Interviewer: The target is the TonB protein from Mycoavidus.

Its sequence is: MTTHTIEPSSPPNIAQPNCLLNPPTYPPLSRRREETGTVLISIMIDKHGTIESATIKQSSGFKHLDQAAREAALSSQCRPWLKNGQPIRTTSDIPFIFKLEG

The starting minibinder is: RKSVYFLMFFNEGKRYEIYVVIDGKYKYVLPNISEKEAKELIKAFKKNFKEFEKLFKKIKKKQ

Structure prediction before any mutation:
Amino acid sequence: MTTHTIEPSSPPNIAQPNCLLNPPTYPPLSRRREETGTVLISIMIDKHGTIESATIKQSSGFKHLDQAAREAALSSQCRPWLKNGQPIRTTSDIPFIFKLEG
Amino acid sequence: RKSVYFLMFFNEGKRYEIYVVIDGKYKYVLPNISEKEAKELIKAFKKNFKEFEKLFKKIKKKQ
Repeated sequence: MTTHTIEPSSPPNIAQPNCLLNPPTYPPLSRRREETGTVLISIMIDKHGTIESATIKQSSGFKHLDQAAREAALSSQCRPWLKNGQPIRTTSDIPFIFKLEG
Repeated sequence: RKSVYFLMFFNEGKRYEIYVVIDGKYKYVLPNISEKEAKELIKAFKKNFKEFEKLFKKIKKKQ
């Protein structure tokens, strides 16, 4: 008989999830317009290691950069995070900084 | 012609890992750094890539 009836309301935030991140594609229009900035993406990683959502926690100020970062995060792959040998749902915050140099 | 740079961080509390991708290739990876080191690297990366490189090498050497 279990005694708990309420699960924790939010998954723990993990600093170094076991993921292979894909770099974003610099949107061609943003590159032409020399748009740069930082996007902070919050990812939700399920107990199977699948990234089930990616949301823009902090915008770069340019919609196409935000979307490029979100798409890169969603296409990335993770392994499940184990707590006491059991896979759990987690979150991670990933900053993507878009910069042009030449 | 301009090269395309991305800097990506993972963080949880006080431990960070930095990835720099240049023209689609991973060029710099630095795991397990402090929040202070991460903030300095972000600041350098945003301003001057040579300053970023100097700082990156200095931190990597300490590890």

All structures and binding outcomes here are computed by a model, and none is measured.

The first candidate combines L7V, F9L and F10W in the binder's first strand. What happens?

Designer: Binder L7 grazes target F96 and I97, F9 rests on target P95, and F10 lies against target Q16, P17 and C19. Together the changes are predicted to impair binding. No reliable pose emerges, so contacts cannot show which is responsible. The starting design remains the parent, the best so far and the basis for the next candidate.

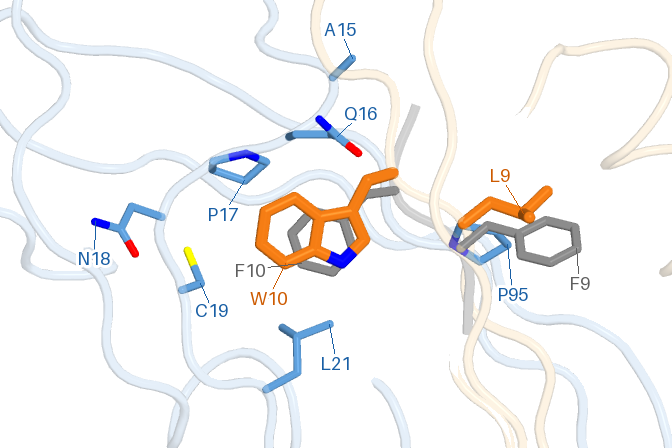
F10W and F9L are overlaid on the parent's pose near target Q16, P17, C19 and P95, with old side chains gray, new ones orange and target residues blue. Only one of the repeated predictions is pictured each time, with dashes for its possible hydrogen bonds; the description keeps to bonds found in a majority of the models.

Interviewer: What about L7R alone?

Designer: That replaces the leucine brushing target F96 and I97. The candidate is predicted to bind more weakly and is dropped. Its placement is uncertain, but a charged side chain may be poorly suited to those hydrophobic neighbors.

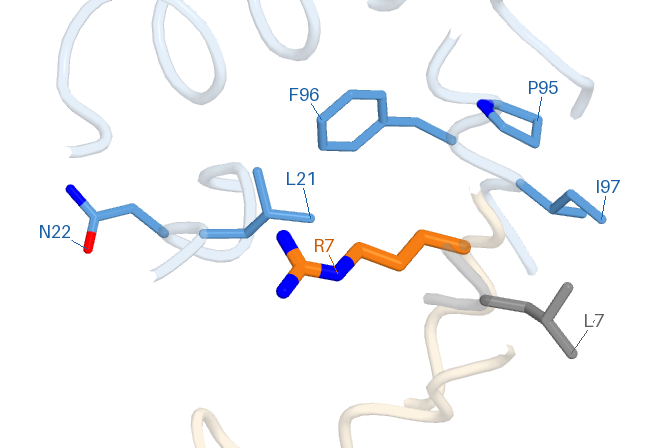
L7R is overlaid on the parent's pose near target P95, F96 and I97.

Interviewer: How does V4E fare, earlier in that strand?

Designer: The valine sits against target Y26, R31 and L100. With glutamate, the modelled interaction gets much stronger. E4 still touches target Y26 and R31 and adds a salt bridge to that arginine, while binder M8 gains contact with target L21. Charge pairing probably explains the gain, with glutamate's methylene groups preserving some packing. V4E is carried forward.

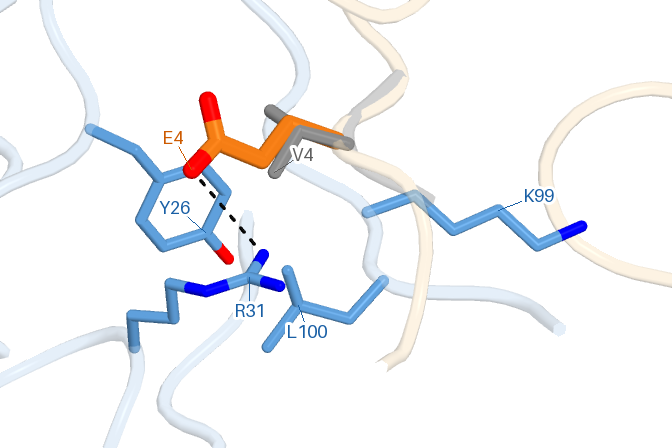
V4E appears beside target Y26, R31 and L100, with the old binder overlaid on the new pose.

Interviewer: And E12F, in the loop after the first strand?

Designer: Binder E12 has no consistent partner on the target. The change is predicted to improve binding greatly. F12 settles against target W81, suggesting that an aromatic ring can use a nonpolar surface that glutamate could not. Elsewhere, binder K2 reaches target G102, F10 touches target I45, and E17 hydrogen bonds to the backbone of target N18. This becomes the parent.

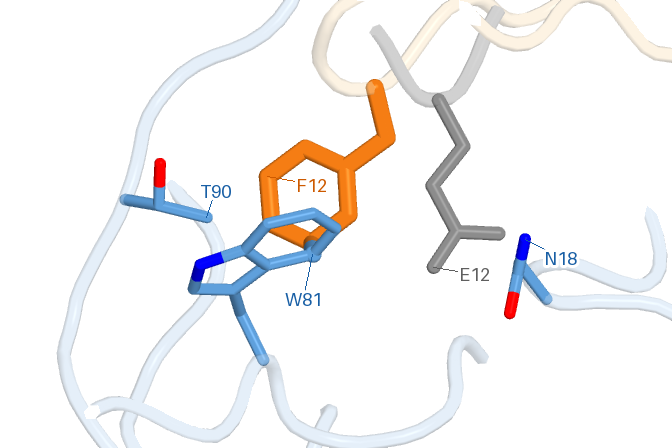
E12F is shown with target N18, W81 and T90.

Interviewer: What does N48S do?

Designer: Binder N48, in the loop between the helices, makes no lasting target contact. Serine is computed to be unfavorable, so the parent stays. S48 just brushes target K99 and E101, and the backbone of binder F49 gains a hydrogen bond to E101, but binder K46 loses its contact with target I97. That loss may outweigh the additions.

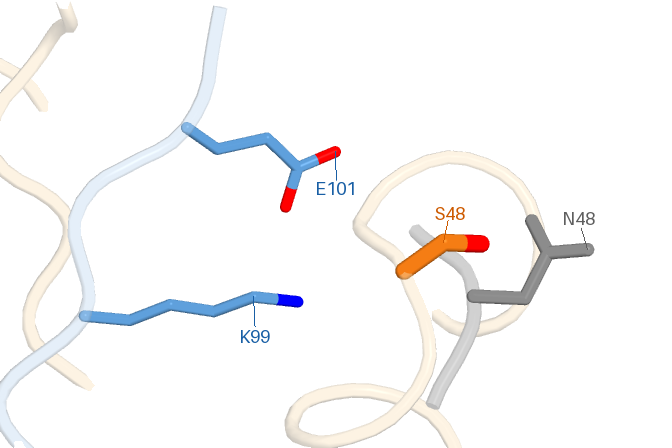
N48S is shown with target K99 and E101.

Interviewer: Back in the first strand, what about S3R?

Designer: Binder S3 forms a backbone-to-backbone hydrogen bond with target E101. The arginine version is predicted to bind more weakly and is set aside. The bond survives, binder E4 gains contact with target L100, and the binder's F49 backbone bonds to target E101. These contacts do not explain the decline.

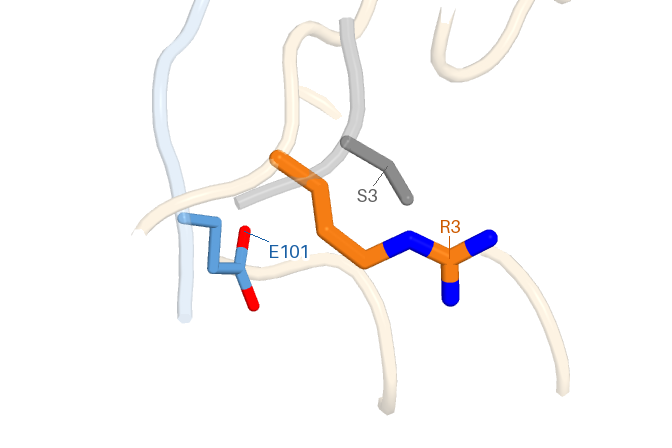
S3R is shown beside target E101.

Interviewer: How do F6I, Y19Q and N48S behave together?

Designer: Binder F6, in the first strand, lies against target P24, Y26 and F98. Y19, in the second, touches target L21 and hydrogen bonds to the backbone of target C19, while N48 has no regular partner. This candidate is predicted to bind more tightly, and all three changes enter the parent.

I6 keeps the same neighbors, Q19 keeps the hydrogen bond but leaves L21, and S48 skims target K99 and E101. Nearby packing rearranges: binder M8 shifts from target P23 to P24, F10 trades target I45 and S92 for L21, and E4 reaches target L100. Isoleucine's preference for strands may help, but no single change can take the credit, and N48S was unfavorable alone.

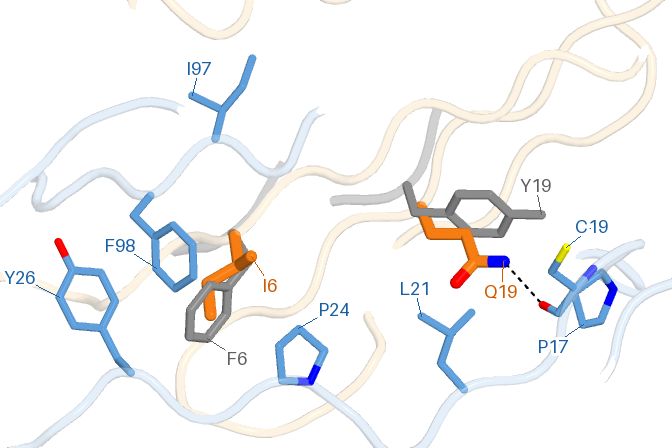
F6I and Y19Q are shown with target C19, L21, P24, Y26 and F98.

Interviewer: What comes of adding a hydroxyl with F9Y?

Designer: Binder F9 rests on target P95 and shares a backbone hydrogen bond with it. Predicted binding is essentially unchanged. Tyrosine preserves both contacts, although binder N11 loses its backbone bond to target S92. The hydroxyl seems to add nothing useful, and F9 stays.

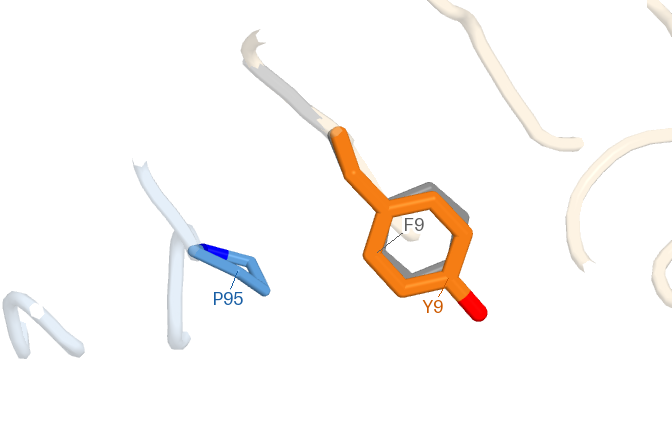
F9Y is shown beside target P95.

Interviewer: Take Y5V, N11Q and Y26Q as a group. What happens?

Designer: In the binder's first strand, Y5 pairs with the backbone of target K99 and leans on K99 and E101, while N11 makes a backbone hydrogen bond to target S92. The binder's own Y26, in the third strand, touches target P23 and bonds to the backbone of target L21. The modelled interaction gets weaker, so none is kept.

V5 retains the backbone bond and the E101 contact but stops packing against K99. Q11 only grazes S92, and Q26 has no stable contact. Binder Y28 and V29 also let go of target N13, and E17 loses a hydrogen bond to target N18. New contacts from binder K46 and F49 apparently cannot compensate, though the blame cannot be divided among the changes.

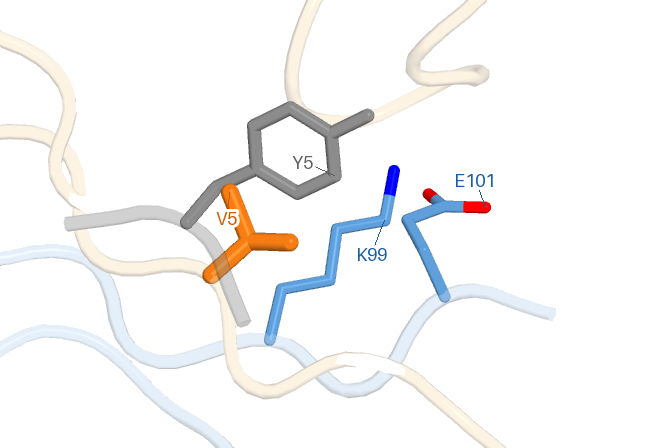
Y5V is shown with target K99 and E101.

Interviewer: And F12V with F49R and K57R?

Designer: Binder F12 now nestles against target N18, C19 and W81. In the second helix, F49 bonds through its backbone to target E101, and K57 has no settled contact. The combination is computed to be unfavorable and is discarded. R49 keeps its bond and R57 stays unengaged, while V12 touches N18 and W81 but loses C19. Binder F10 leaves target L21, and hydrogen bonds to target S92 and N18 disappear. Valine may be too small for this patch, but its effect is not isolated.

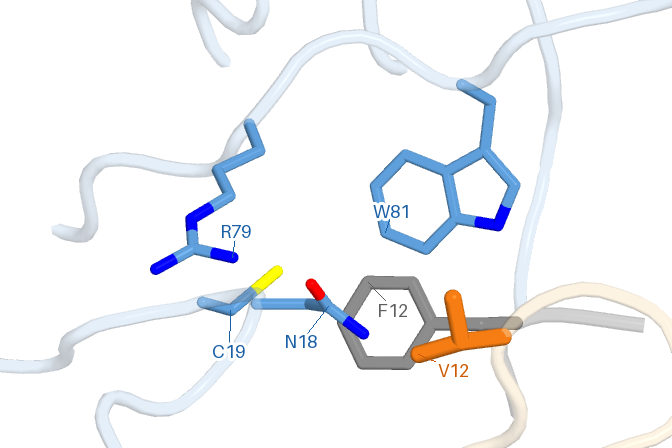
F12V is shown with target N18, C19, R79 and W81.

Interviewer: What about Y26M on the binder?

Designer: The tyrosine touches target P23 and hydrogen bonds to the backbone of target L21. With methionine, the modelled interaction stays about the same, and the parent is retained. M26 keeps the proline contact without the bond, while binder E17 gains a bond to the backbone of target C19. Nonpolar contact may be enough here, or the new bond may offset the lost one.

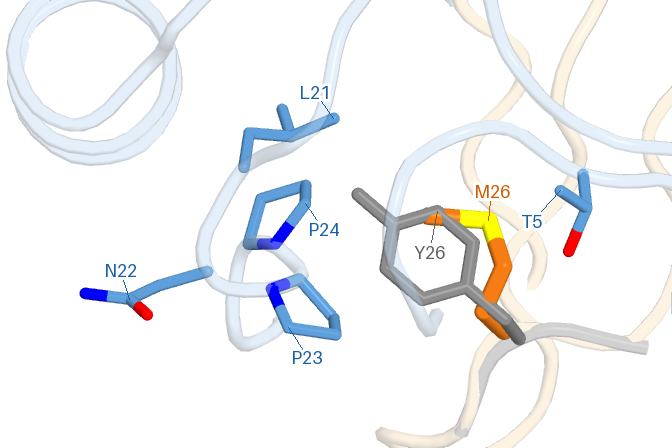
Y26M is shown with target L21, N22, P23 and P24.

Interviewer: Further along the third strand, how does N32S do?

Designer: Binder N32 hydrogen bonds to target N18. The change is computed to be roughly neutral and is not adopted. The shorter serine has no persistent contact, which suggests that this bond contributes little, perhaps because water can replace it.

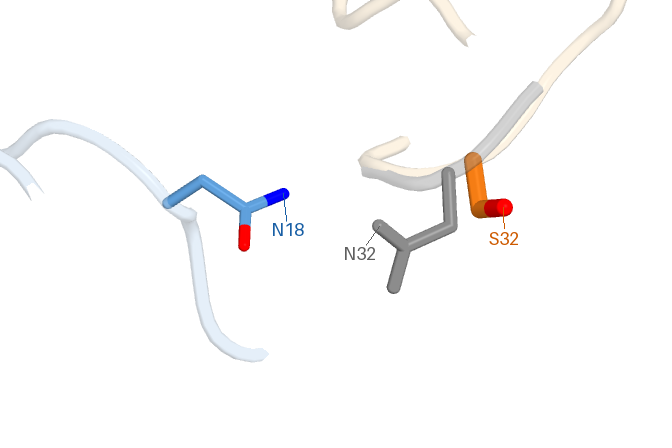
N32S is shown beside target N18.

Interviewer: I6L swaps one isomer for another. What follows?

Designer: Binder I6 fits against target P24, Y26 and F98. Leucine is predicted to impair binding, so isoleucine stays. L6 keeps P24 and F98 but exchanges target Y26 for F96. Binder M8 and V21 both lose target P24, and N32 loses its bond to target N18. Shape probably matters here: phenylalanine and isoleucine both reach target Y26, whereas leucine sits differently and seems to disturb its neighbors.

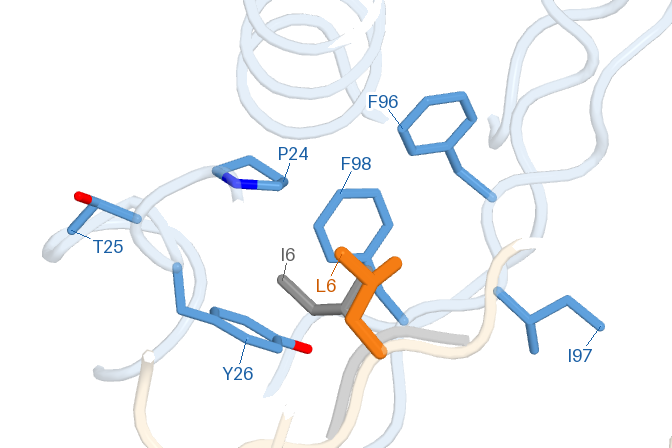
I6L is shown with target P24, Y26, F96 and F98.

Interviewer: What does F45W do in the first helix?

Designer: Binder F45 lies across target I97 and K99, with a backbone hydrogen bond to K99. The candidate is predicted to bind more weakly and is not kept. Tryptophan holds both interactions with K99 but loses I97. The larger ring may be unable to sit against that hydrophobic side chain.

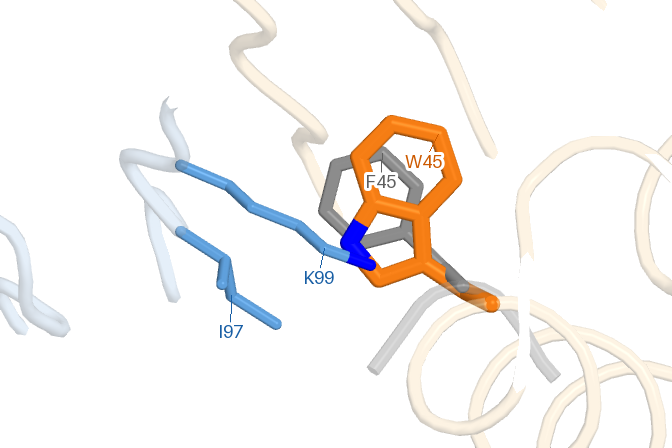
F45W is shown with target I97 and K99.

Interviewer: And F10D?

Designer: In the parent, binder F10 sits among target C19, L21 and I94. The modelled interaction gets far weaker, and F10 remains. There is no dependable pose to read new contacts from, but aspartate plausibly removes hydrophobic packing and brings a charge into nonpolar surroundings. The earlier candidate containing tryptophan here offers no support for extra bulk either, though it carried other changes.

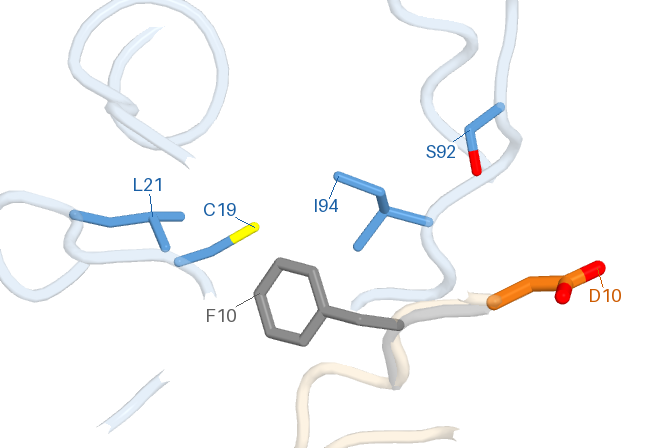
F10D is overlaid on the parent's pose near target C19, L21, S92 and I94.

Interviewer: What happens with V21T, S48A and F49D?

Designer: Binder V21, in the second strand, touches target P23 and P24. S48 lightly meets target K99 and E101, and the F49 backbone bonds to E101. The set is computed to be strongly unfavorable, leaving the parent in place. The binder cannot be positioned with confidence. Threonine adds polarity beside the prolines and aspartate could repel E101, but both explanations are conjecture.

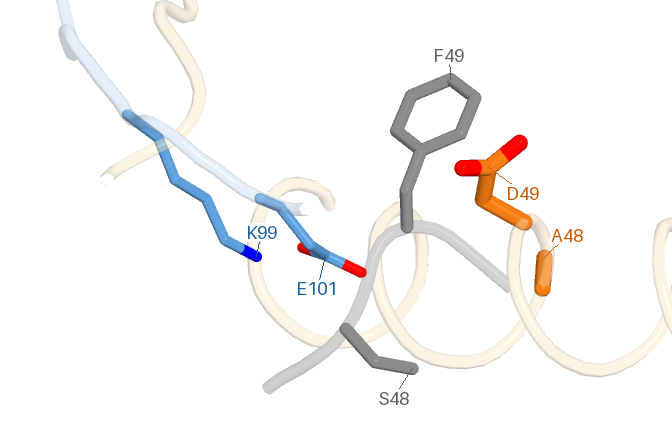
F49D and S48A are overlaid on the parent's pose near target K99 and E101.

Interviewer: How about K50R in the second helix?

Designer: Binder K50 only skims target E101. The candidate is predicted to bind about as tightly as the parent, which stays. Arginine keeps the same charge and the same marginal contact, probably why little changes.

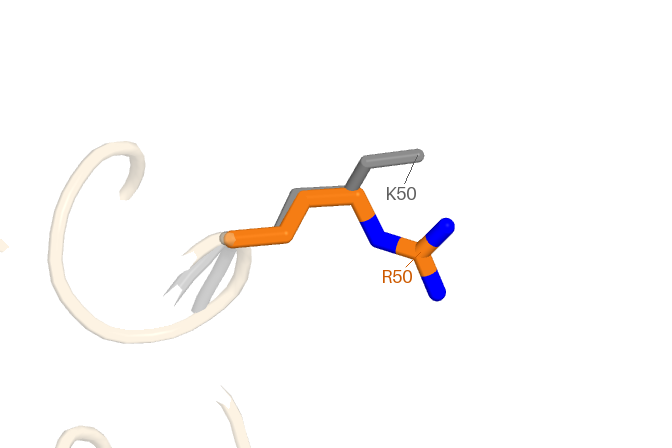
K50R is shown with no target residue close enough to be drawn.

Interviewer: And Y5K?

Designer: Binder Y5 rests along target K99 and E101 and pairs with the K99 backbone. Predicted binding holds about level, so tyrosine is retained. K5 keeps the backbone pairing and replaces the packing with a hydrogen bond to the backbone of E101. Binder S3 adds a bond to that backbone too, and binder K46 gains a backbone bond to target K99. These polar contacts may make up for the missing ring.

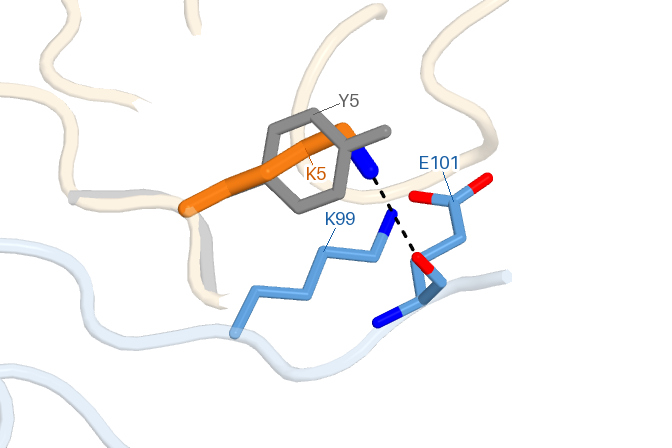
Y5K is shown with target K99 and E101.

Interviewer: Which design comes out best overall?

Designer: The one carrying V4E, F6I, E12F, Y19Q and N48S. It is predicted to bind much more tightly than the start, with a confidently modelled interface.

Its sequence is: RKSEYILMFFNFGKRYEIQVVIDGKYKYVLPNISEKEAKELIKAFKKSFKEFEKLFKKIKKKQ

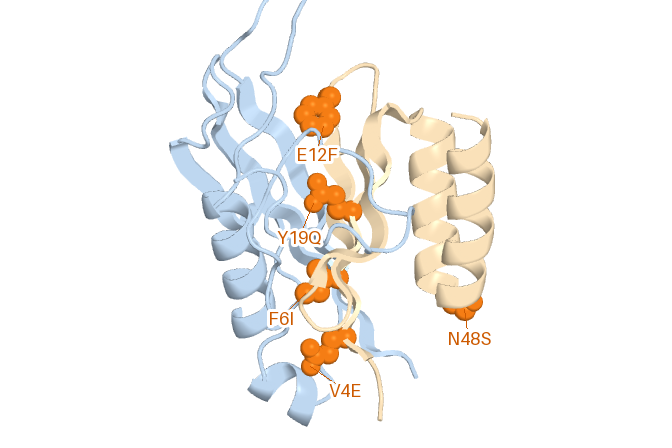
The whole final complex shows the target in pale blue and the binder in pale orange, with side chains that differ from the start as orange spheres.

Interviewer: What does this target want from a binder?

Designer: The predictions favor a first strand whose backbone, at binder positions 3, 5, 7 and 9, pairs with target E101, K99, I97 and P95. The clearest gains lie near its two ends: glutamate at 4 beside target R31, and phenylalanine at 12 against target W81.

Between them, the models favor hydrophobic side chains of the proper shape: isoleucine at 6 against target P24, Y26 and F98, leucine at 7 beside target I97, and phenylalanine at 10 among target C19, L21 and I94. Binder F45 also covers I97, binder V21 and Y26 meet target P23, and binder V29 pairs with the backbone of target N13 and A15. Q19 and S48 are supported only as part of a combination.

Binder positions 5, 9, 26, 32 and 50 each tolerate a substitution without predicted gain. The predictions argue against arginine at 3 or 7, leucine at 6, tryptophan at 45 and, most strongly, aspartate at 10 or the combination of V21T, S48A and F49D.